# Side-chain edits in a minibinder against a Fis family regulator

Target, a bacterial Fis family transcriptional regulator: MPSSKREQARTDRRLVSALTHACETAKAEMPGFCWLTHEVDYAAFPASLQVVWVFDTLADKNAALARGLVERMIGLTVEALDDAQVSLSNPSAHVHVDCEELCLRENAGDWQQRIKRKYARRG

Starting minibinder, 93 residues: RYLALFEALSPRTERRIRRAAREGKLELEVYVKDDDDGSPRLVMSRPVGSAEALAAAVEAAVRRARRRGLDRVAWGQHYSDGHLRLILLLSAQ

This is the structural model for those sequences.
């Protein structure tokens, strides 16, 4: 419940820290995984929180989905959110899988546009 | 250790970093998490003009952190405000 700009910044730093640890874990475990990012509208926090897990190629993304790694990504996200003191009622609805290849193809590599258009829905 | 982490970057990720640097949209953010603080503290946020300058800045930050006993290094990326922000998180084990 970050109600001030100072509290929002503190929450964002906890999210950045916890999700960076989750990112390092995924780099070690998931072929083709590159990075993750989050999107938040603090006017509707925590329900607005979205986490996007990004692979390099579409083939890497599809292989990860075929191996059921979405469940692992959800689990890592839940652990990170717990570490950041963020509680979500339905975490699986806030976890998304994407890839650089599709962003390049569909958005000319513009991740800010892609995230805002595809994932920033609850704020 | 830093060098090994950087060697793991895919060619696509390296190209994206270099493009962001050329366009003036690459930033390095360094966070420190001490044992006595439950919240990470942002200690550096600045633009970086090249992938080579990025590598040098990361190496320097890791070296300084090691002298303070902050041996755990995590690395991430975050898009915000049209910028690629490379996150370096330095913490105790």
């Amino acid at each position: 419940m970050p109600s001030s700009k100072r509290e929002q910044a503190r929450t964002d730093r906890r999210l950045v820290s916890a999700l960076t640890h989750a990112c390092e874990t995924a780099k070690a475990e998931m072929p083709g995984f590159c990075w993750l990012t989050h999107e938040v509208d603090y006017a509707a926090f925590p329900a607005s929180l979205q986490v996007v897990w990004v692979f390099d190629t579409l083939a890497d993304k599809n292989a990860a989905l075929a191996r059921g790694l979405v469940e692992r990504m959800i689990g890592l996200t839940v652990e990170a959110l717990d570490d950041a003191q963020v509680s979500l009622s339905n975490p699986s609805a806030h976890v998304h899988v994407d890839c650089e290849e599709l962003c390049l193809r569909e958005n000319a590599g513009d991740w800010q546009q892609r995230i805002k258009r595809k994932y920033a829905r609850r704020g | 250790r830093y060098l090994a982490l950087f060697e793991a970057l895919s060619p696509r990720t390296e190209r994206r970093i270099r493009r962001a640097a050329r366009e003036g949209k690459l930033e390095l953010e360094v966070y420190v998490k001490d044992d006595d603080d439950g919240s990470p503290r942002l200690v550096m946020s600045r633009p970086v003009g090249s992938a080579e300058a990025l590598a040098a800045a990361v190496e320097a930050a890791v070296r300084r952190a090691r002298r303070r006993g902050l041996d755990r290094v995590a690395w991430g990326q975050h898009y915000s405000d049209g910028h690629l922000r490379l996150i370096l998180l330095l913490s105790a084990q």

The target site comprised a helical face running from Arg10 to Lys27, a strand from Cys34 to Glu39, and a patch including Asp56, Glu100 and Trp111. The binder's third strand met both the helix and the strand, while its second helix reached the patch. All structures and outcomes described here were computed predictions for this interface, not measurements.

## 1. Arg16 to Phe and Leu42 to Val

In the binder's second helix, Arg16 lay against target Trp35 and formed a salt bridge with Glu100. Leu42, in its second strand, touched target Arg13. The mutant ranked about level with the starting design, which was retained. Phe16 met target Trp111 and Val42 kept the Arg13 contact, so aromatic packing may have offset the lost salt bridge.

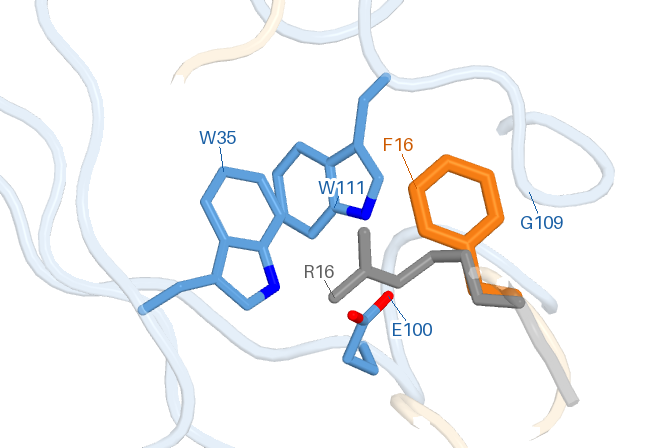
Arg16 (gray) to Phe (orange), with target Trp35, Glu100, Gly109 and Trp111 in blue. In every panel, a dashed line is a polar contact in that particular model; only those that persist from model to model count as bonds in the text.

## 2. Ser39 to Asp

Ser39 sat in a binder loop and made no consistent contact with the target. With Asp there, the mutant ranked far better and became the best design so far. Asp39 formed salt bridges with target Arg10 and Arg14. These arginines lie about one helical turn apart, and their combined positive charge probably made a good site for a carboxylate.

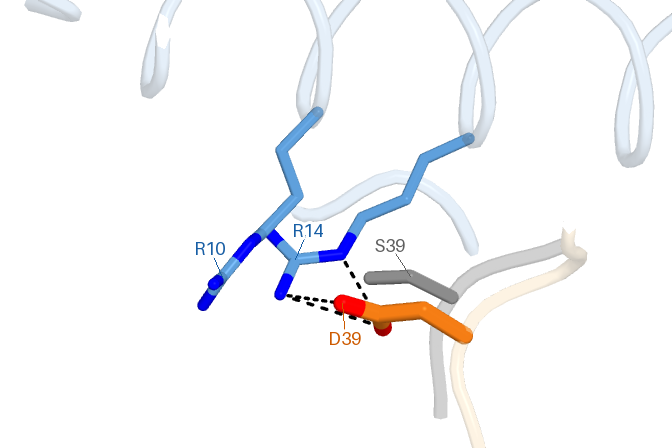
Ser39 to Asp, with target Arg10 and Arg14.

## 3. Gly82 to Ser and Ile87 to Phe

Binder loop residue Gly82 grazed target Gln112, and Ile87, in the fourth strand, rested on target Val16. Together the edits ranked far worse. Ser82 gained a hydrogen bond to Gln112 and Phe87 still met Val16, so the contacts offered no explanation. The loop may have needed glycine's flexibility, or the ring may have been too bulky.

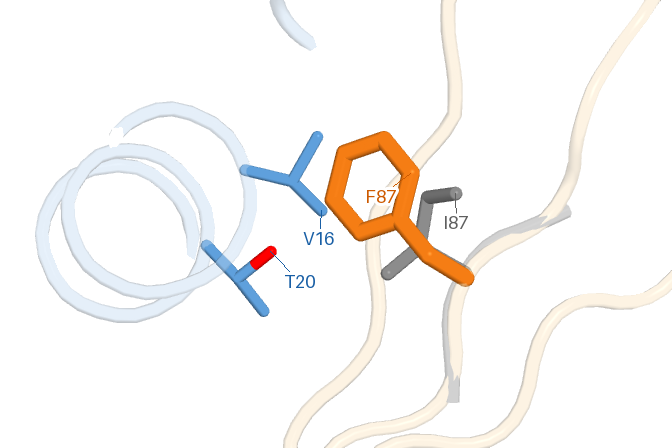
Ile87 to Phe, with target Val16 and Thr20.

## 4. Gln77 to His

Gln77, in the binder's third strand, lay against target Trp35. The His mutant ranked worse. His77 kept that contact, but binder Arg16 left Trp35 and bonded to the backbone of target Gly109. Binder Ser10 and Thr13 also lost hydrogen bonds to target Asp56 and Glu100, suggesting that the ring disturbed neighboring parts of the interface.

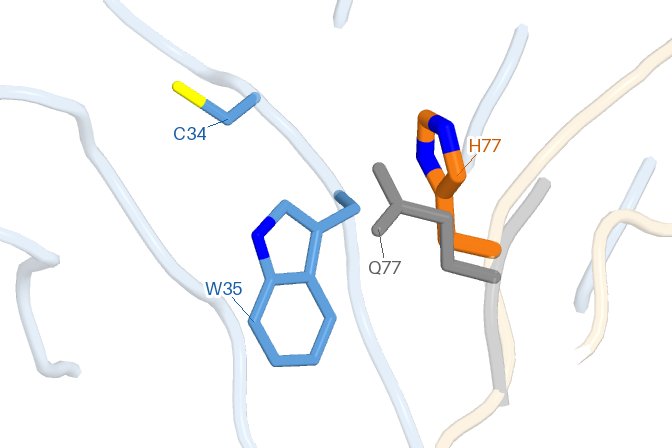
Gln77 to His, with target Cys34 and Trp35.

## 5. Asp81 to Ala

Asp81, in a binder loop, made only glancing contact with target Gln112. Trimming it to Ala gave a mutant that ranked worse. The local contact was unchanged, but binder Ser10, Thr13 and Arg19 lost hydrogen bonds to the target. Asp81 may have helped indirectly, by shaping its loop.

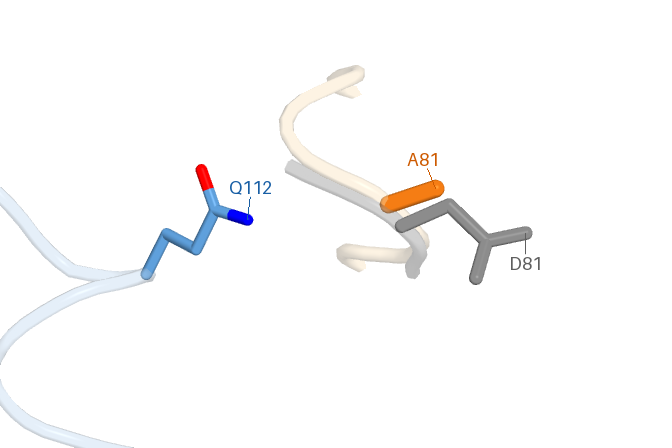
Asp81 to Ala, with target Gln112.

## 6. Arg16 to Met

In the best design so far, Arg16 touched target Trp35 and Trp111 and paired with Glu100. Met ranked far worse. It kept only the Trp35 contact, and nearby hydrogen bonds disappeared. Since Phe had been tolerated in mutant 1, alongside another edit, the position may need either a salt bridge or a ring against Trp111.

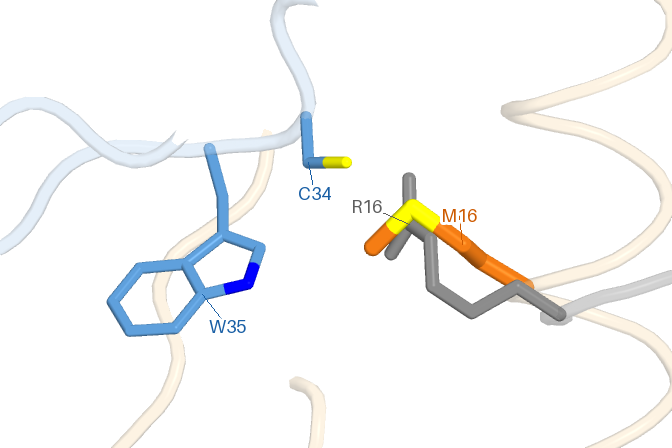
Arg16 to Met, with target Cys34 and Trp35 and the old binder laid onto the new pose.

## 7. Pro40 to Glu

Binder loop residue Pro40 nestled against target Arg13, Arg14 and Ser17. The mutant ranked worse. Glu40 made hydrogen bonds to target Ser17 and His21, but binder Asp39 lost its salt bridge to Arg14. Proline's rigidity probably helped hold that neighbor in place.

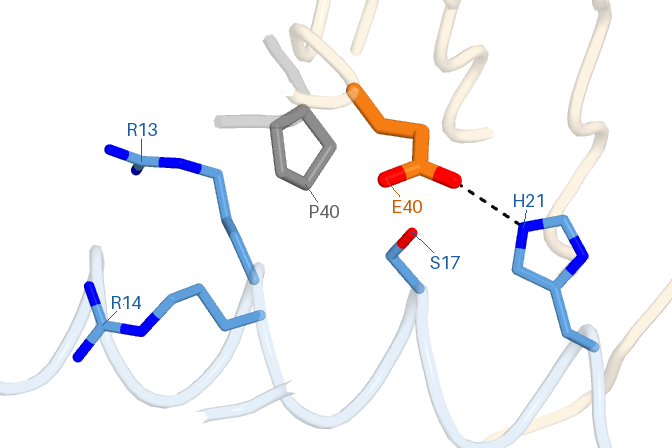
Pro40 to Glu, with target Arg13, Arg14, Ser17 and His21.

## 8. Asp39 to Ser, Gln77 to His, His78 to Asp and Ile87 to Val

Asp39 paired with target Arg10 and Arg14, and His78 hydrogen-bonded to target Thr37 and His38. Gln77 and Ile87 touched target Trp35 and Val16, respectively. This combination ranked far worse. The binder could not be placed reliably on the target, so its new contacts were unknown. Ser39 and His77 had each been unfavorable before and probably contributed.

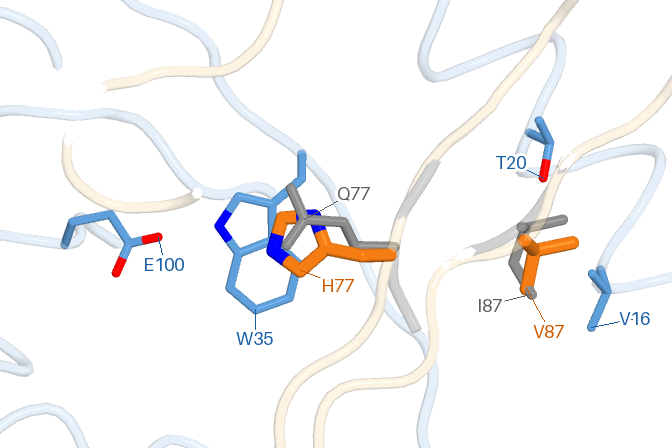
Ile87 to Val and Gln77 to His, laid onto the earlier design's pose, with target Val16, Thr20, Trp35 and Glu100.

## 9. Leu42 to Arg

Binder Leu42 now only brushed target Arg13. Arg in its place ranked worse. The new side chain made equally little contact, although the backbone of binder Pro40 gained a hydrogen bond to Arg13. A positive charge was probably unwelcome beside this arginine-rich helix.

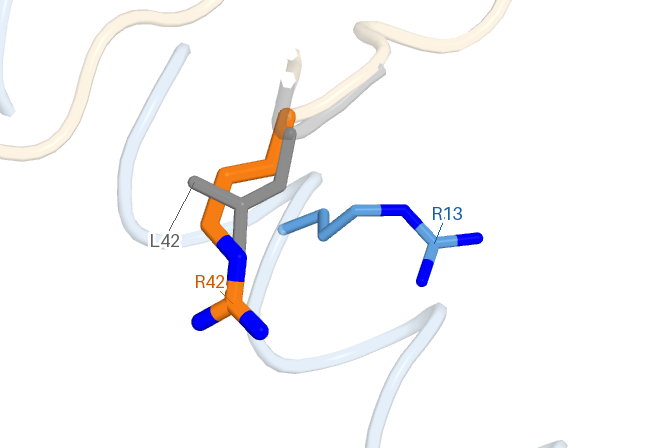
Leu42 to Arg, with target Arg13.

## 10. Arg12 to Leu

Arg12, in the binder's second helix, formed a salt bridge with target Asp56 and leaned on Glu100. The Leu mutant ranked better, and the edit joined Asp39 in the best design so far. Leu12 lay against target Glu100 and Glu101. The salt bridge may have been worth little here, since charged groups must shed water to pair.

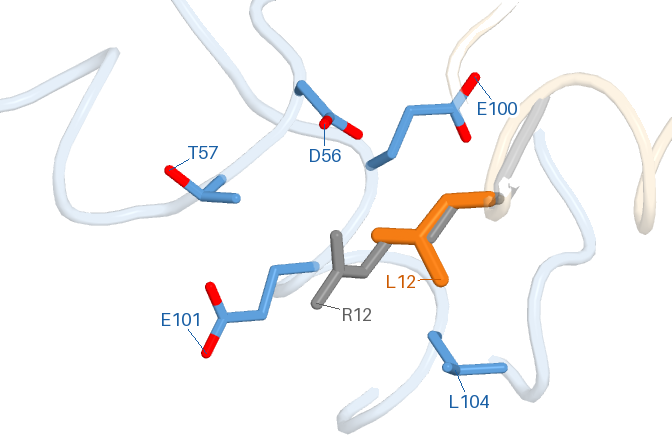
Arg12 to Leu, with target Asp56, Glu100, Glu101 and Leu104.

## 11. Tyr79 to Phe

Tyr79, in the binder's third strand, touched target Trp35 and Trp111, and its backbone bonded to target Thr37. Without the hydroxyl, the mutant ranked far worse. Phe79 kept all of these interactions, so the contacts did not account for the drop.

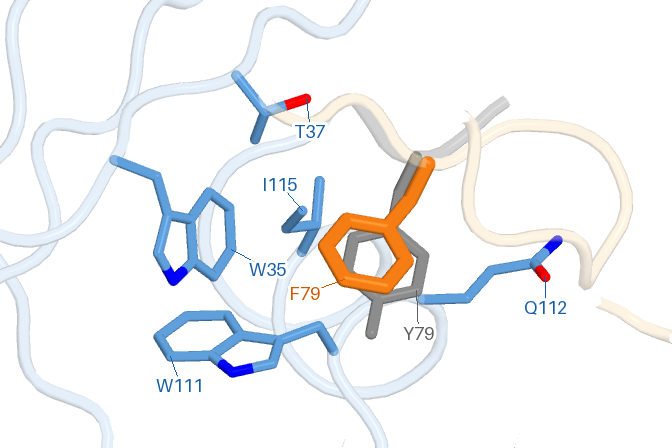
Tyr79 to Phe, with target Trp35, Thr37 and Trp111.

## 12. Leu12 to Lys, Arg19 to Lys, Ala74 to Ile and Ile87 to Glu

In the binder's second helix, Leu12 touched target Glu100 and Glu101, and Arg19 bonded to the target backbone at Ala108 and Gly109. On its strands, Ala74 met target Glu24, and Ile87 met target Val16 and Thr20. The mutant ranked far worse.

Lys12 paired with target Asp56, Lys19 made no lasting contact, and Ile74 extended to target Thr20 and His21. Glu87 hydrogen-bonded to Thr20 but put a charge against nonpolar Val16. That mismatch and the lost Arg19 bonds were plausible costs, though neither was isolated.

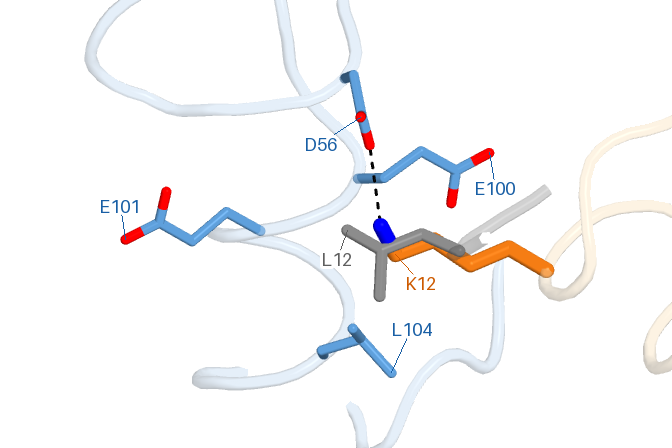
Leu12 to Lys, with target Asp56, Glu100, Glu101 and Leu104.

## 13. Gln77 to Leu and Tyr79 to Phe

Both binder residues rested on target Trp35, and Tyr79 also reached Trp111. The pair of edits ranked worse. Leu77 stayed on Trp35, whereas Phe79 left it and lay against target Trp111, Gln112 and Ile115. Binder Arg16 also left Trp35, so poorer coverage of that ring may have mattered.

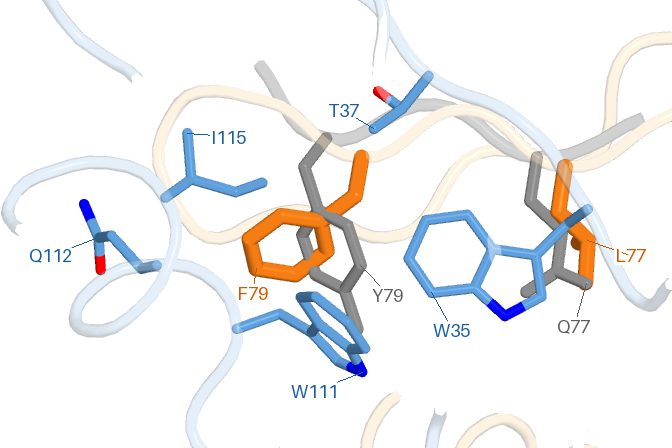
Gln77 to Leu and Tyr79 to Phe, with target Trp35, Trp111, Gln112 and Ile115.

## 14. Gln77 to Leu

Here Gln77, against target Trp35, was edited alone. The result ranked far worse than the best design so far. Leu77 kept the contact, but binder Arg16 again left Trp35, and binder His78 lost its hydrogen bond to target Thr37. Comparison with mutant 13 suggested that Phe79, costly by itself, had softened the penalty of Leu77. The effects of neighboring edits need not add up.

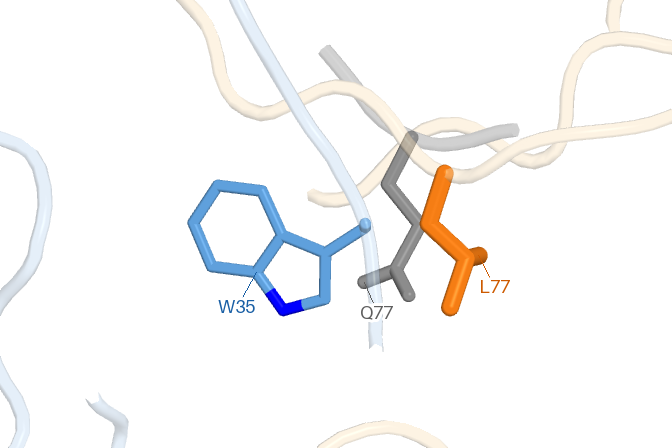
Gln77 to Leu, with target Trp35.

## 15. Leu12 to Arg, Leu42 to Ile, His78 to Leu and Tyr79 to Phe

Leu12 touched target Glu100 and Glu101, and Leu42 grazed target Arg13. His78 bonded to target Thr37 and lay against His38, while Tyr79 met target Trp35, Thr37 and Trp111. This mutant ranked better, and all four edits were carried forward.

Arg12 regained its salt bridge with target Asp56, and Ile42 settled against Arg13. Leu78 kept the His38 contact, and Phe79 lay against target Trp35, Thr37, Trp111 and Gln112. A more nonpolar strand may have fitted better as a whole, but no single edit could be credited.

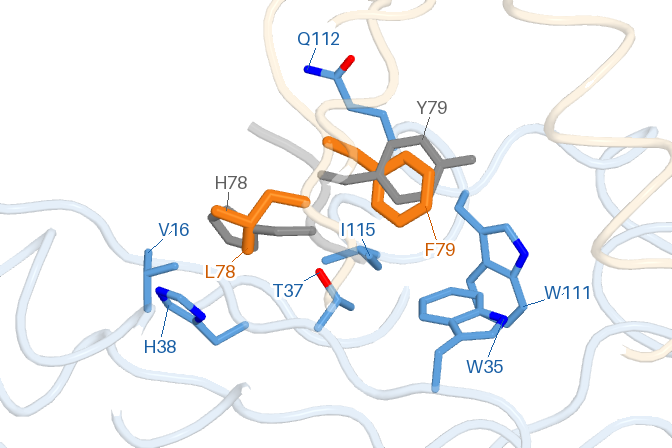
His78 to Leu and Tyr79 to Phe, with target Trp35, Thr37, His38 and Trp111.

## 16. Gly76 to Ser and Gln77 to Leu

In the binder's third strand, Gly76 scarcely reached target Thr20. Gln77 touched target Trp35 and bonded through its backbone to Thr37. Ranking better, the double mutant became the best design so far.

Ser76 hydrogen-bonded to Thr20 and touched target Cys23. Leu77 kept the old contacts and added a backbone-to-backbone hydrogen bond with target Leu36, while binder Thr13 engaged Trp35. Closer strand pairing may explain the gain. Leu77 had been costly earlier, so its effect probably depended on its neighbors.

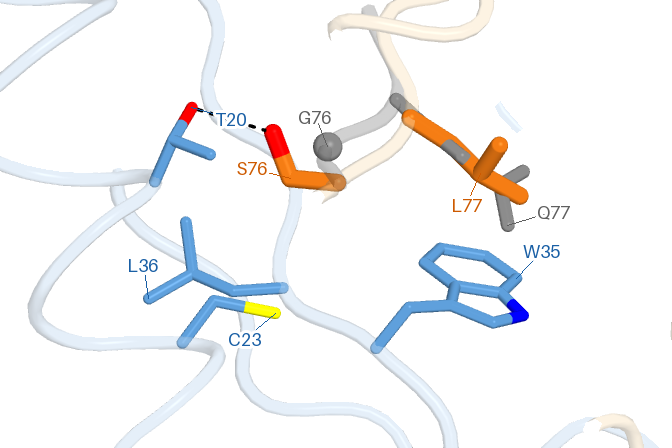
Gly76 to Ser and Gln77 to Leu, with target Thr20, Cys23, Trp35 and Leu36.

## 17. Trp75 to Phe

Trp75, also in the third strand, lay against target Lys27 and Trp35, and its backbone bonded to target Glu24 and Lys27. The smaller ring ranked worse. Phe75 kept the backbone bonds but lost Trp35, as did binder Thr13, and binder Ser76 lost its bond to target Thr20. The larger indole was probably needed to span the target's helix and strand.

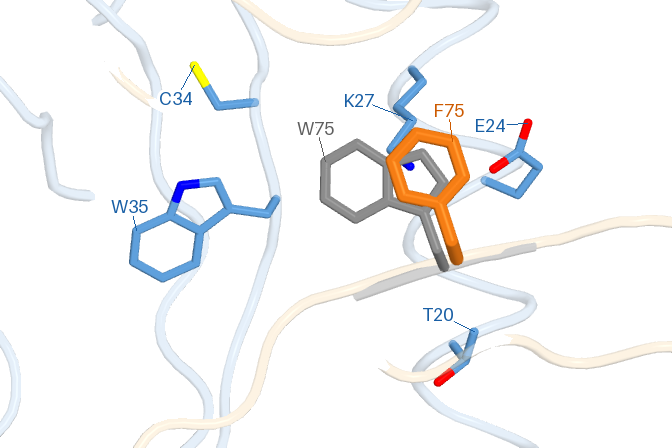
Trp75 to Phe, with target Thr20, Glu24, Lys27 and Trp35.

## 18. Leu89 to Arg

Leu89, in the binder's fourth strand, covered target Ser17, Thr20 and His21. The ranking was essentially unchanged, and Leu was retained. Arg89 preserved those contacts and added hydrogen bonding to Ser17, but binder Arg72 lost hold of His21, and binder Pro40 lost its backbone bond to target Arg13. Gains and losses may have canceled.

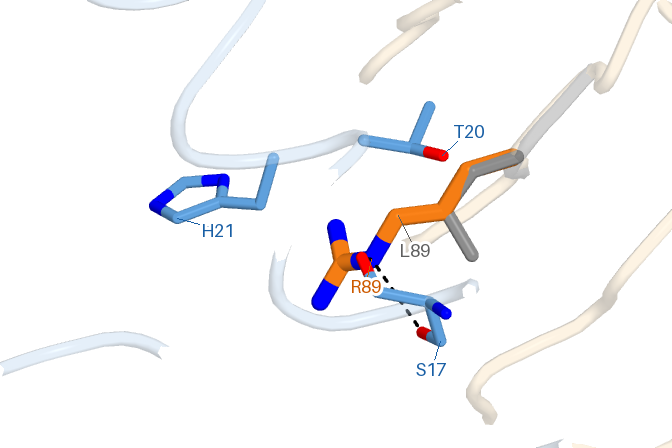
Leu89 to Arg, with target Ser17, Thr20 and His21.

## What this target wants from a binder

The best design overall was mutant 16: RYLALFEALSPRTERRIRRAAREGKLELEVYVKDDDDGDPRIVMSRPVGSAEALAAAVEAAVRRARRRGLDRVAWSLLFSDGHLRLILLLSAQ

It ranked far better than the starting design and had a confidently predicted interface. It differed from the start by Asp39, Ile42, Ser76, Leu77, Leu78 and Phe79.

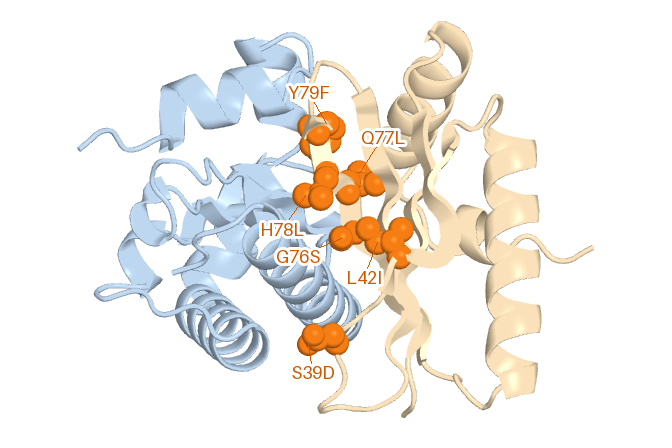
The final complex, with the target pale blue, the binder pale orange and side chains that differ from the start as orange spheres.

The predictions favored an acidic side chain at binder position 39, facing target Arg10 and Arg14, with Pro40 beside it. This was the clearest gain from a single edit. Along the third strand, they favored a large aromatic at 75, a small hydrogen-bonding Ser at 76 and nonpolar residues at 77 to 79, against the target's helix and its strand from Trp35 to His38. Positions 76 to 79 are best treated as a set, because Leu77 and Phe79 each ranked far worse when introduced alone.

Elsewhere, the predictions supported Arg16 opposite target Glu100, Ile87 against target Val16, and an intact Asp81 and Gly82 loop. Binder positions 12 and 89 accommodated either Leu or Arg, although Leu12 ranked better in direct comparison. The edits to avoid in the binder, on these predictions, were Met at 16, Glu at 40, Arg at 42, Phe at 75, His at 77 and Ala at 81.